# An antibody Fv against a Ner DNA-binding domain

The starting design is an antibody Fv that sits across the helices and loops of a Ner winged helix-turn-helix DNA-binding domain-containing protein from Hyphomicrobiales. Every structure and binding effect here is computed, not measured.

Target: MATNWTKQAIIFALRERGTNAAKLAETAKMSRFTLYGGMERPSPKVHDLISEALGVPRQKIWPQFYDQDGRRTGLINASRAA

Starting design: VH: EVQLVQSGAEVKKPGASVKVSCKASGYTFTYSIFYWVRQAPGQGLEWIGEIMPIVGTRNFNEKFKSRATLTVDTSTSTAYLELSSLRSEDTAVYYCARAGRTDYWGQGTLVTVSS VL: DIQMTQSPSSLSASVGDRVTITCKASQNIKKFYAWFQQKPGKAPKGLIRSGSLRSSGVPSRFSGSGSGTDFTLTISSLQPEDFATYYCQQYYYLPETFGQGTKVEIK

Predicted complex (target, then binder):
């Protein structure tokens, strides 16, 4: 029953580490819209960027999108469901 | 500045439970991952599990999952580890820690399990 | 579980020496590892995380390098306060695991 971190939790966690979403987007040469939208969607590029900034593996932040090995579960789950 | 202050040493009999507290001073308690590590006398470090207060997510080392309970009280900024069915090999110093750019550690709580 | 194997288990060194401690993970953990220092009777203290990022207040003589499976902690010029036990940790896979420790003693 693991749930993804909320967008609010991610934003506050970035602030606690001395950065923010806007600064991270600017450093990564990414629009703020893309970064914010990727917080809630299966967007591995955004997830890896946030994961590195927070120092938290992506499977801990988005357990609904990644297995315990950090692999995206959508493809694996779809193959098992078939 | 983040400080983690743990409850005092405990002496327990085998089969009992222990609950160790970890009070954080800091306004970001709810958005931090807190984890627990133990260290048996003269031994290395063993990760027990973690909790993220705002989301309520818990992850455990499977070795402890059936006996360990991780909780938080956000009104007092306090994290708790409860370990049940204690054995002599559970004798260790138990640490809480906050994950972040800088990891902060509590001072440790010695739990001694002896008959 | 991911095994973190440190080398050496202990070493003796003099003040001013360059000290290198290595850690090998049993699987690729990318940059999700940390180094800790622990003195007797004290809690561990974070030194390095995310492979090479020094924690606040950690002297520049401490540096980390490596990615994937092989990582090093280097102390460029050992100081008296650096005699301690050092642990590596991976936090990519669950459960998180620590190396067995490397004790750095005065020669």
């Amino acid at each position: 029953m693991a749930t993804n971190w909320t967008k609010q939790a991610i934003i506050f966690a970035l602030r606690e580490r001395g950065t923010n979403a806007a600064k991270l987007a600017e450093t990564a040469k990414m629009s703020r819209f893309t970064l914010y939208g990727g917080m809630e969607r299966p967007s591995p590029k955004v997830h890896d960027l946030i994961s590195e900034a927070l120092g938290v593996p992506r499977q801990k932040i988005w357990p609904q999108f990644y297995d315990q090995d950090g692999r995206r579960t959508g493809l694996i789950n779809a193959s098992r469901a078939a | 500045e983040v400080q983690l202050v743990q409850s005092g040493a405990e002496v327990k009999k085998p089969g009992a439970s222990v609950k160790v507290s970890c009070k954080a001073s800091g306004y970001t308690f709810t958005y931090s991952i807190f984890y627990w590590v133990r260290q048996a006398p003269g031994q290395g470090l063993e990760w027990i599990g973690e909790i993220m207060p705002i989301v309520g997510t818990r992850n455990f080392n499977e070795k402890f999952k059936s006996r360990a309970t991780l909780t938080v009280d956000t009104s007092t900024s306090t994290a708790y580890l409860e370990l049940s069915s204690l054995r002599s090999e559970d004798t260790a110093v138990y640490y809480c820690a906050r994950a972040g750019r800088t990891d902060y550690w509590g001072q440790g709580t010695l739990v001694t399990v002896s008959s | 579980d991911i095994q973190m194997t440190q080398s050496p288990s202990s070493l003796s060194a003099s003040v001013g020496d360059r000290v290198t401690i290595t850690c090998k993970a049993s699987q690729n953990i990318k940059k999700f590892y940390a180094w800790f220092q622990q003195k007797p009777g004290k809690a561990p203290k974070g030194l390095i995380r995310s492979g090479s990022l020094r924690s606040s207040g950690v002297p520049s003589r401490f540096s980390g390098s490596g990615s994937g499976t092989d990582f090093t902690l280097t102390i460029s010029s050992l100081q008296p306060e650096d005699f301690a036990t050092y642990y590596c940790q991976q936090y990519y896979y669950l459960p998180e695991t620590f190396g067995q420790g490397t004790k750095v003693e005065i020669k």

Binder residues carry HC (heavy chain) or LC (light chain), and unprefixed residues belong to the target. Numbering is sequential along each chain.

HC Ile33, HC Met52 and HC Val55 gather around the target's Trp5, while HC Tyr31 and HC Thr28 lie along the helix that follows. LC Phe32, LC Tyr91 and LC Tyr92 meet a loop at Pro57. Salt bridges join HC Arg98 to Glu16, and both HC Glu50 and LC Glu96 to Lys60. Each round alters the best design so far, called the parent.

## The heavy chain at Ala13 and Trp5

Round 1 makes HC p.Gly100Leu in CDR-H3, and the score is essentially unchanged. The glycine only grazes Arg17, whereas leucine rests against Ala13. Meanwhile, HC Thr28 leaves Glu16. The added bulk brings no clear benefit and is not kept.

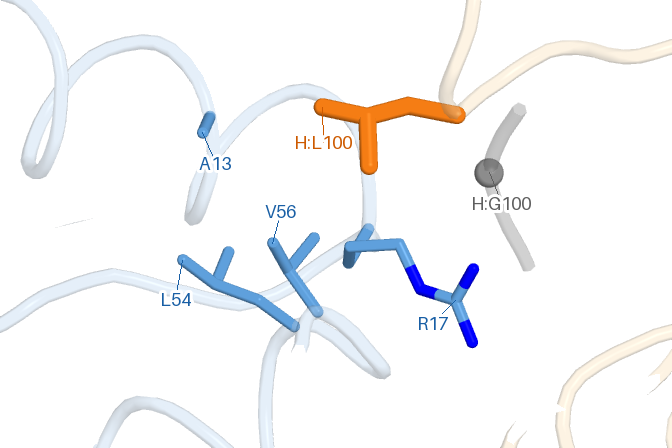
HC p.Gly100Leu near Ala13 and Arg17, with the old side chain gray, the new one orange and target residues blue. In every panel, a dashed line is a polar contact in that particular model; only those that persist from model to model count as bonds in the text.

Round 2 pairs HC p.Ile33Phe in CDR-H1 with HC p.Val55Thr in CDR-H2 and is inferior by the score. Phenylalanine still meets Trp5, but threonine gives up valine's contact with it, and HC Thr28 leaves Glu16. A poorer fit around the tryptophan is plausible, though neither replacement is tested alone.

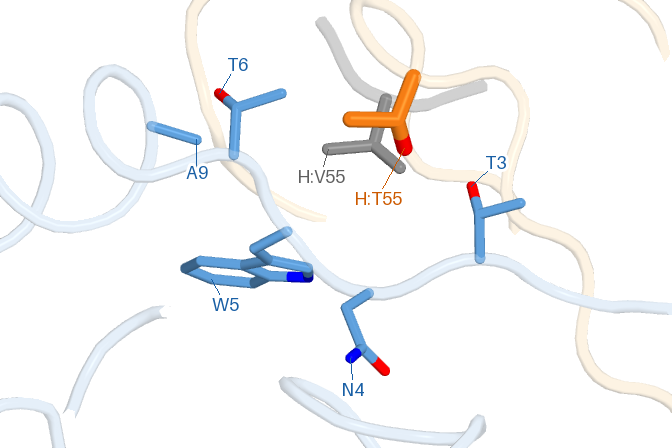
HC p.Val55Thr beside Thr3, Asn4 and Trp5.

## The light chain at the Pro57 loop

In round 3, LC p.Phe32Lys in CDR-L1 and the framework replacement LC p.Arg49Tyr give an inferior score. Lysine trades the ring's packing against Val56 and Pro57 for a hydrogen bond to Ser51. Where arginine only brushes Gly55, tyrosine meets Arg17, Leu54 and Gly55 and bonds to the Ala53 backbone. CDR-L2 also gains contact with Glu52, but LC Tyr92 slips off Pro57 and HC Val55 off Trp5. The gains apparently cannot repay the lost nonpolar packing.

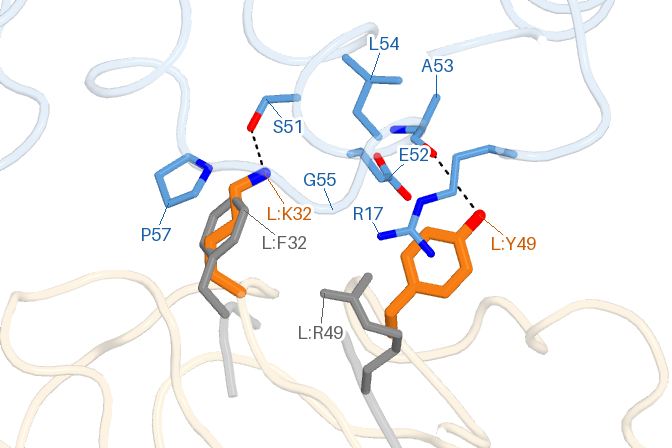
LC p.Phe32Lys and LC p.Arg49Tyr with Arg17, Ser51, Gly55 and Pro57.

Round 4 combines HC p.Ala99Thr in CDR-H3 with LC p.Phe32Leu, and the parent remains superior by the score. HC position 99 hardly reaches Arg17 with either residue. Leucine keeps Pro57 and exchanges Val56 for Gly55, while LC Tyr92 loses Pro57 and HC Thr28 loses Glu16. Hydrophobicity alone may not substitute for a flat ring.

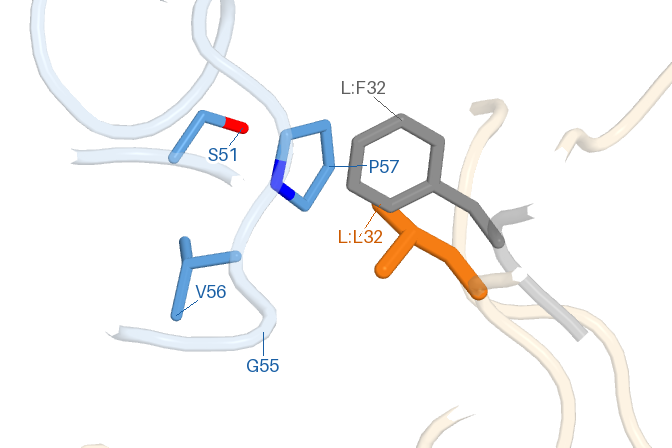
LC p.Phe32Leu beside Gly55, Val56 and Pro57.

Round 5, LC p.Phe32Val with LC p.Tyr92Gly in CDR-L3, is far inferior by the score. Both original rings lie against Pro57, and removing them probably strips away much of its cover. The variant cannot be placed reliably, so its contacts are unknown.

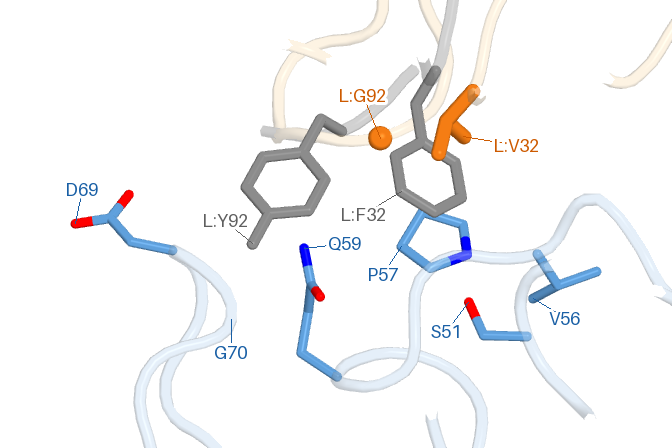
LC p.Phe32Val and LC p.Tyr92Gly near Val56, Pro57 and Gln59.

Round 6 tries LC p.Phe32Asn and LC p.Tyr92Arg, which score as inferior to the parent. Asparagine only skims Ser51 and Pro57. Arginine preserves the bond from its own backbone to Gln59 but loses tyrosine's packing against Pro57. LC Arg49 gains a hydrogen bond to the Gly55 backbone, yet polar contacts again seem a poor exchange for rings.

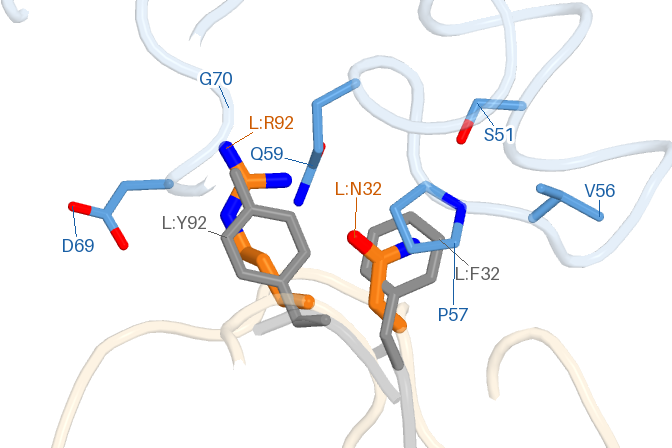
LC p.Phe32Asn and LC p.Tyr92Arg around Ser51, Pro57 and Gln59.

Round 7 makes LC p.Phe32Arg alone, and the score is inferior by a wide margin. No dependable binding geometry emerges. This result isolates the position and suggests that a flexible, charged side chain suits nonpolar Val56 and Pro57 much less well than phenylalanine does.

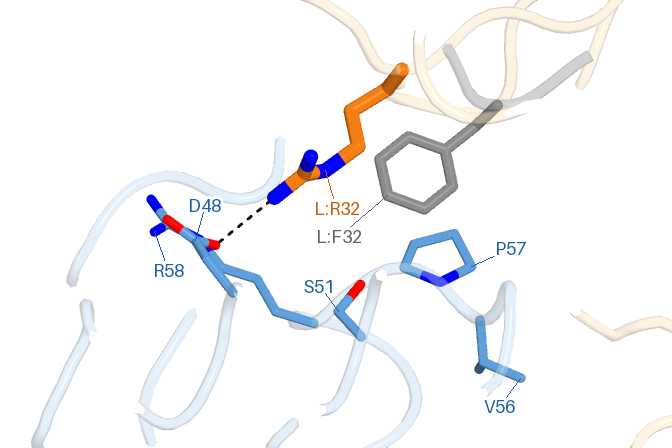
LC p.Phe32Arg with Val56, Pro57 and Arg58.

## The target's N-terminal region and the light chain's contacts

In round 8, HC p.Val55Asn with LC p.Arg49Leu proves inferior by the score. Asparagine swaps valine's Trp5 packing for a hydrogen bond to the Thr3 backbone. Leucine loses arginine's faint touch on Gly55, and HC Thr28 leaves Glu16. Either replacement could carry the cost.

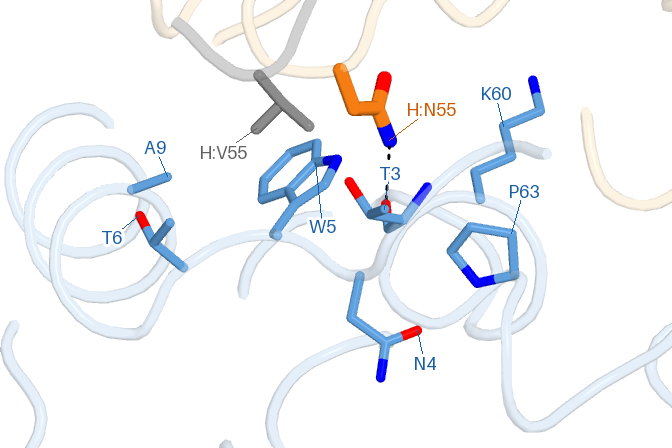
HC p.Val55Asn near Thr3 and Trp5.

Round 9 joins HC p.Tyr31Ala in CDR-H1 to LC p.Arg49Tyr, with an inferior score. Alanine still reaches Phe12 but loses the hydrogen bond to Gln8 and the contact with Ala9, which HC Ile54 picks up. This time LC Tyr49 finds no lasting partner. Thinner coverage of the helix is a likely explanation, though not an isolated one.

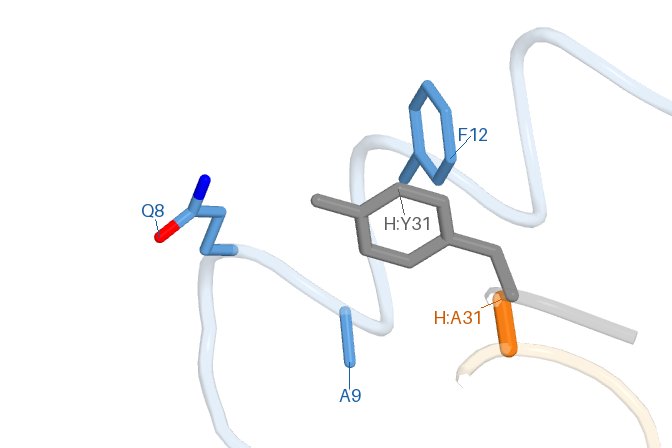
HC p.Tyr31Ala facing Gln8, Ala9 and Phe12.

Round 10 combines HC p.Val55Thr with LC p.Tyr91Phe in CDR-L3, and the pair is superior by the score. Both enter the new parent. Threonine only brushes Thr3, Asn4 and Trp5, where valine sits against Trp5. Phenylalanine keeps the Pro57 contact without tyrosine's hydroxyl, and HC Thr28 leaves Glu16. These contacts do not explain the gain. Shedding a hydroxyl beside a nonpolar surface might help, but neither replacement can claim the credit alone.

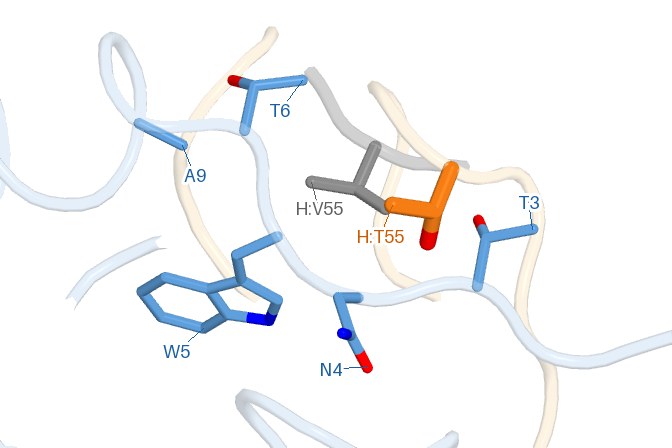
HC p.Val55Thr alongside Thr3, Asn4 and Trp5.

## Around Glu52, Pro57 and Asp69

Round 11 introduces LC p.Ser50Phe in CDR-L2, and the score is inferior to the new parent's. Serine scarcely reaches Gly55, while the ring lies against both Gly55 and Glu52. HC Thr57 gains a bond to the Thr3 backbone, but this parent's salt bridge from LC Lys31 to Glu52 disappears. Covering an acidic residue with a nonpolar ring may be unfavorable.

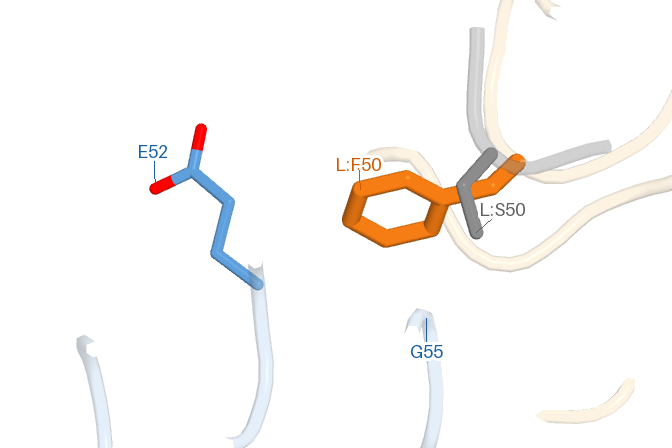
LC p.Ser50Phe beside Glu52 and Gly55.

Round 12 makes HC p.Arg101Ile in CDR-H3 and LC p.Tyr92Asp. By the score, the variant is inferior. Isoleucine retains the Arg17 contact and adds Glu16, while HC Thr57 engages Ala2 and Thr3. Aspartate keeps the backbone bond to Gln59 and adds one from its side chain. However, this parent's tyrosine spreads over Pro57, Gln59 and Asp69 and bonds to the Asp69 backbone, and losing that reach may outweigh the additions.

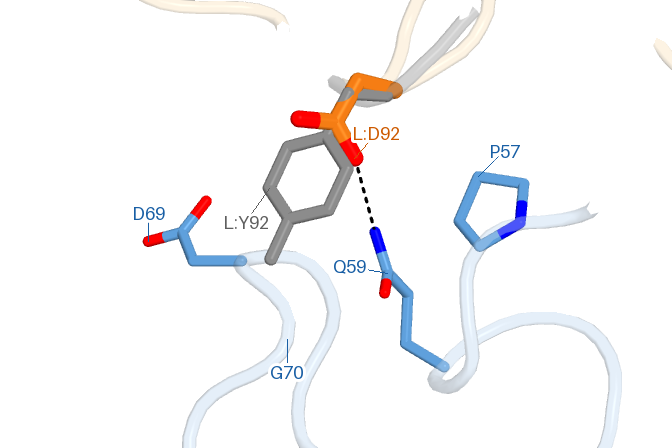
LC p.Tyr92Asp with Pro57, Gln59 and Asp69.

In round 13, HC p.Tyr27Asp in CDR-H1 plus LC p.Phe32Val yields a greatly inferior score. The variant has no trustworthy placement. In the parent, HC Tyr27 makes no stable target contact, whereas LC Phe32 covers Gly55, Val56 and Pro57. Round 7 makes the lost phenylalanine the likelier cause, although aspartate could also disturb its own loop.

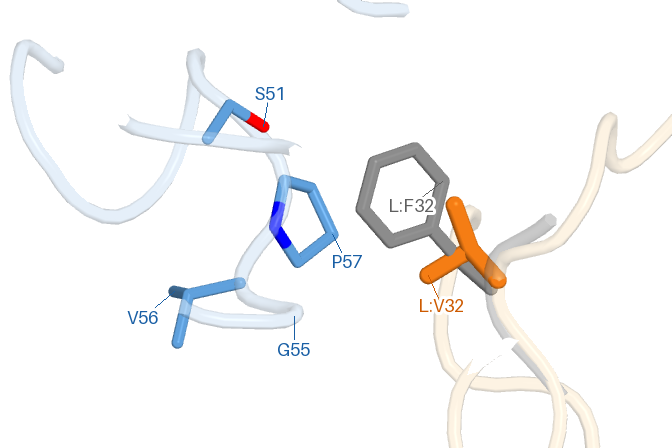
LC p.Phe32Val, overlaid on the parent's pose, near Gly55, Val56 and Pro57.

## CDR-H2 at Ala2 and Thr3

Round 14 makes HC p.Thr57Asn, which is superior by the score and becomes the parent. Threonine lightly touches Ala2 and Thr3. Asparagine settles against Ala2 and hydrogen-bonds to the Thr3 backbone, although LC Lys31 loses its bridge to Glu52. Threonine makes a similar bond in some earlier variants, so the advantage may lie in the longer amide's geometry.

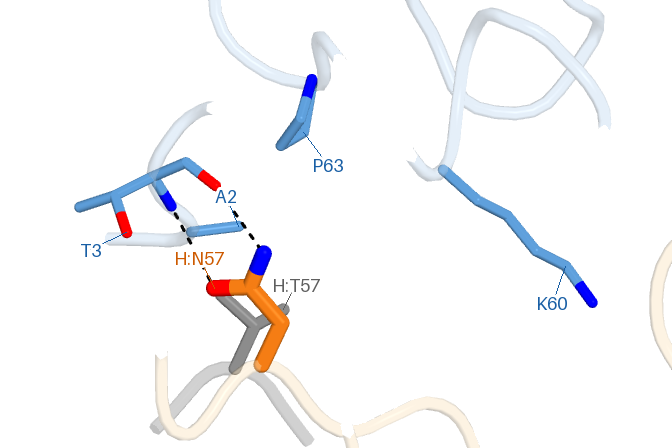
HC p.Thr57Asn next to Ala2 and Thr3.

Round 15 follows with HC p.Asn57Leu, and the result is inferior by the score. Leucine is similar in size and keeps the Ala2 contact, but its side chain cannot hydrogen-bond to Thr3. New contacts from HC Tyr27 to Glu16 and HC Met52 to Lys60 do not compensate, which suggests that the amide matters. Asparagine stays.

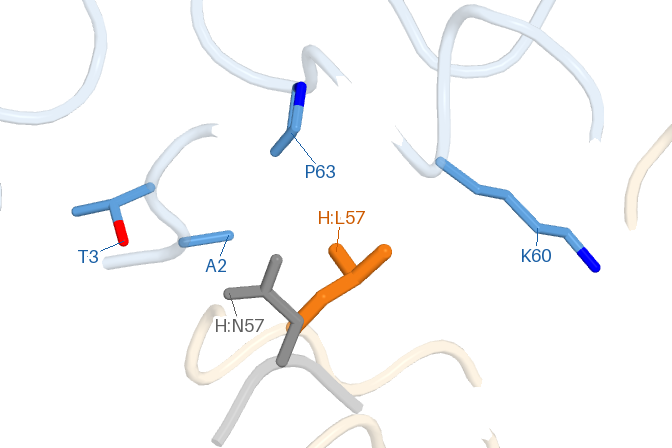
HC p.Asn57Leu next to Ala2 and Thr3.

## The whole interface

The best design comes from round 14 and carries HC p.Val55Thr, HC p.Thr57Asn and LC p.Tyr91Phe. It is far superior to the start by the score, and its interface is predicted with confidence.

Final design: VH: EVQLVQSGAEVKKPGASVKVSCKASGYTFTYSIFYWVRQAPGQGLEWIGEIMPITGNRNFNEKFKSRATLTVDTSTSTAYLELSSLRSEDTAVYYCARAGRTDYWGQGTLVTVSS VL: DIQMTQSPSSLSASVGDRVTITCKASQNIKKFYAWFQQKPGKAPKGLIRSGSLRSSGVPSRFSGSGSGTDFTLTISSLQPEDFATYYCQQFYYLPETFGQGTKVEIK

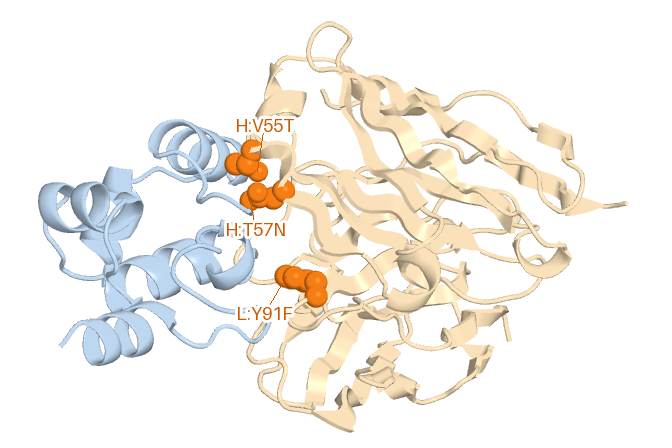
The final complex, with the target pale blue, the binder pale orange and side chains changed from the start as orange spheres.

The predictions favor aromatic cover for the Pro57 loop from LC Phe32, LC Phe91 and LC Tyr92. The evidence is strongest for LC Phe32, since every variant replacing it is inferior. On the heavy chain, they favor an amide at HC position 57 for the Thr3 backbone, with HC Tyr31 retained along Gln8, Ala9 and Phe12. HC Ile33, HC Met52 and, in the final model, HC Thr55 supply packing around Trp5. The salt bridges to Lys60 and Glu16 persist, though no round tests them.

For predicted binding, the changes to avoid are smaller or charged residues in place of the rings at Pro57, leucine at HC position 57, and phenylalanine at LC position 50. Extra contacts elsewhere do not appear to make up for losing that aromatic packing.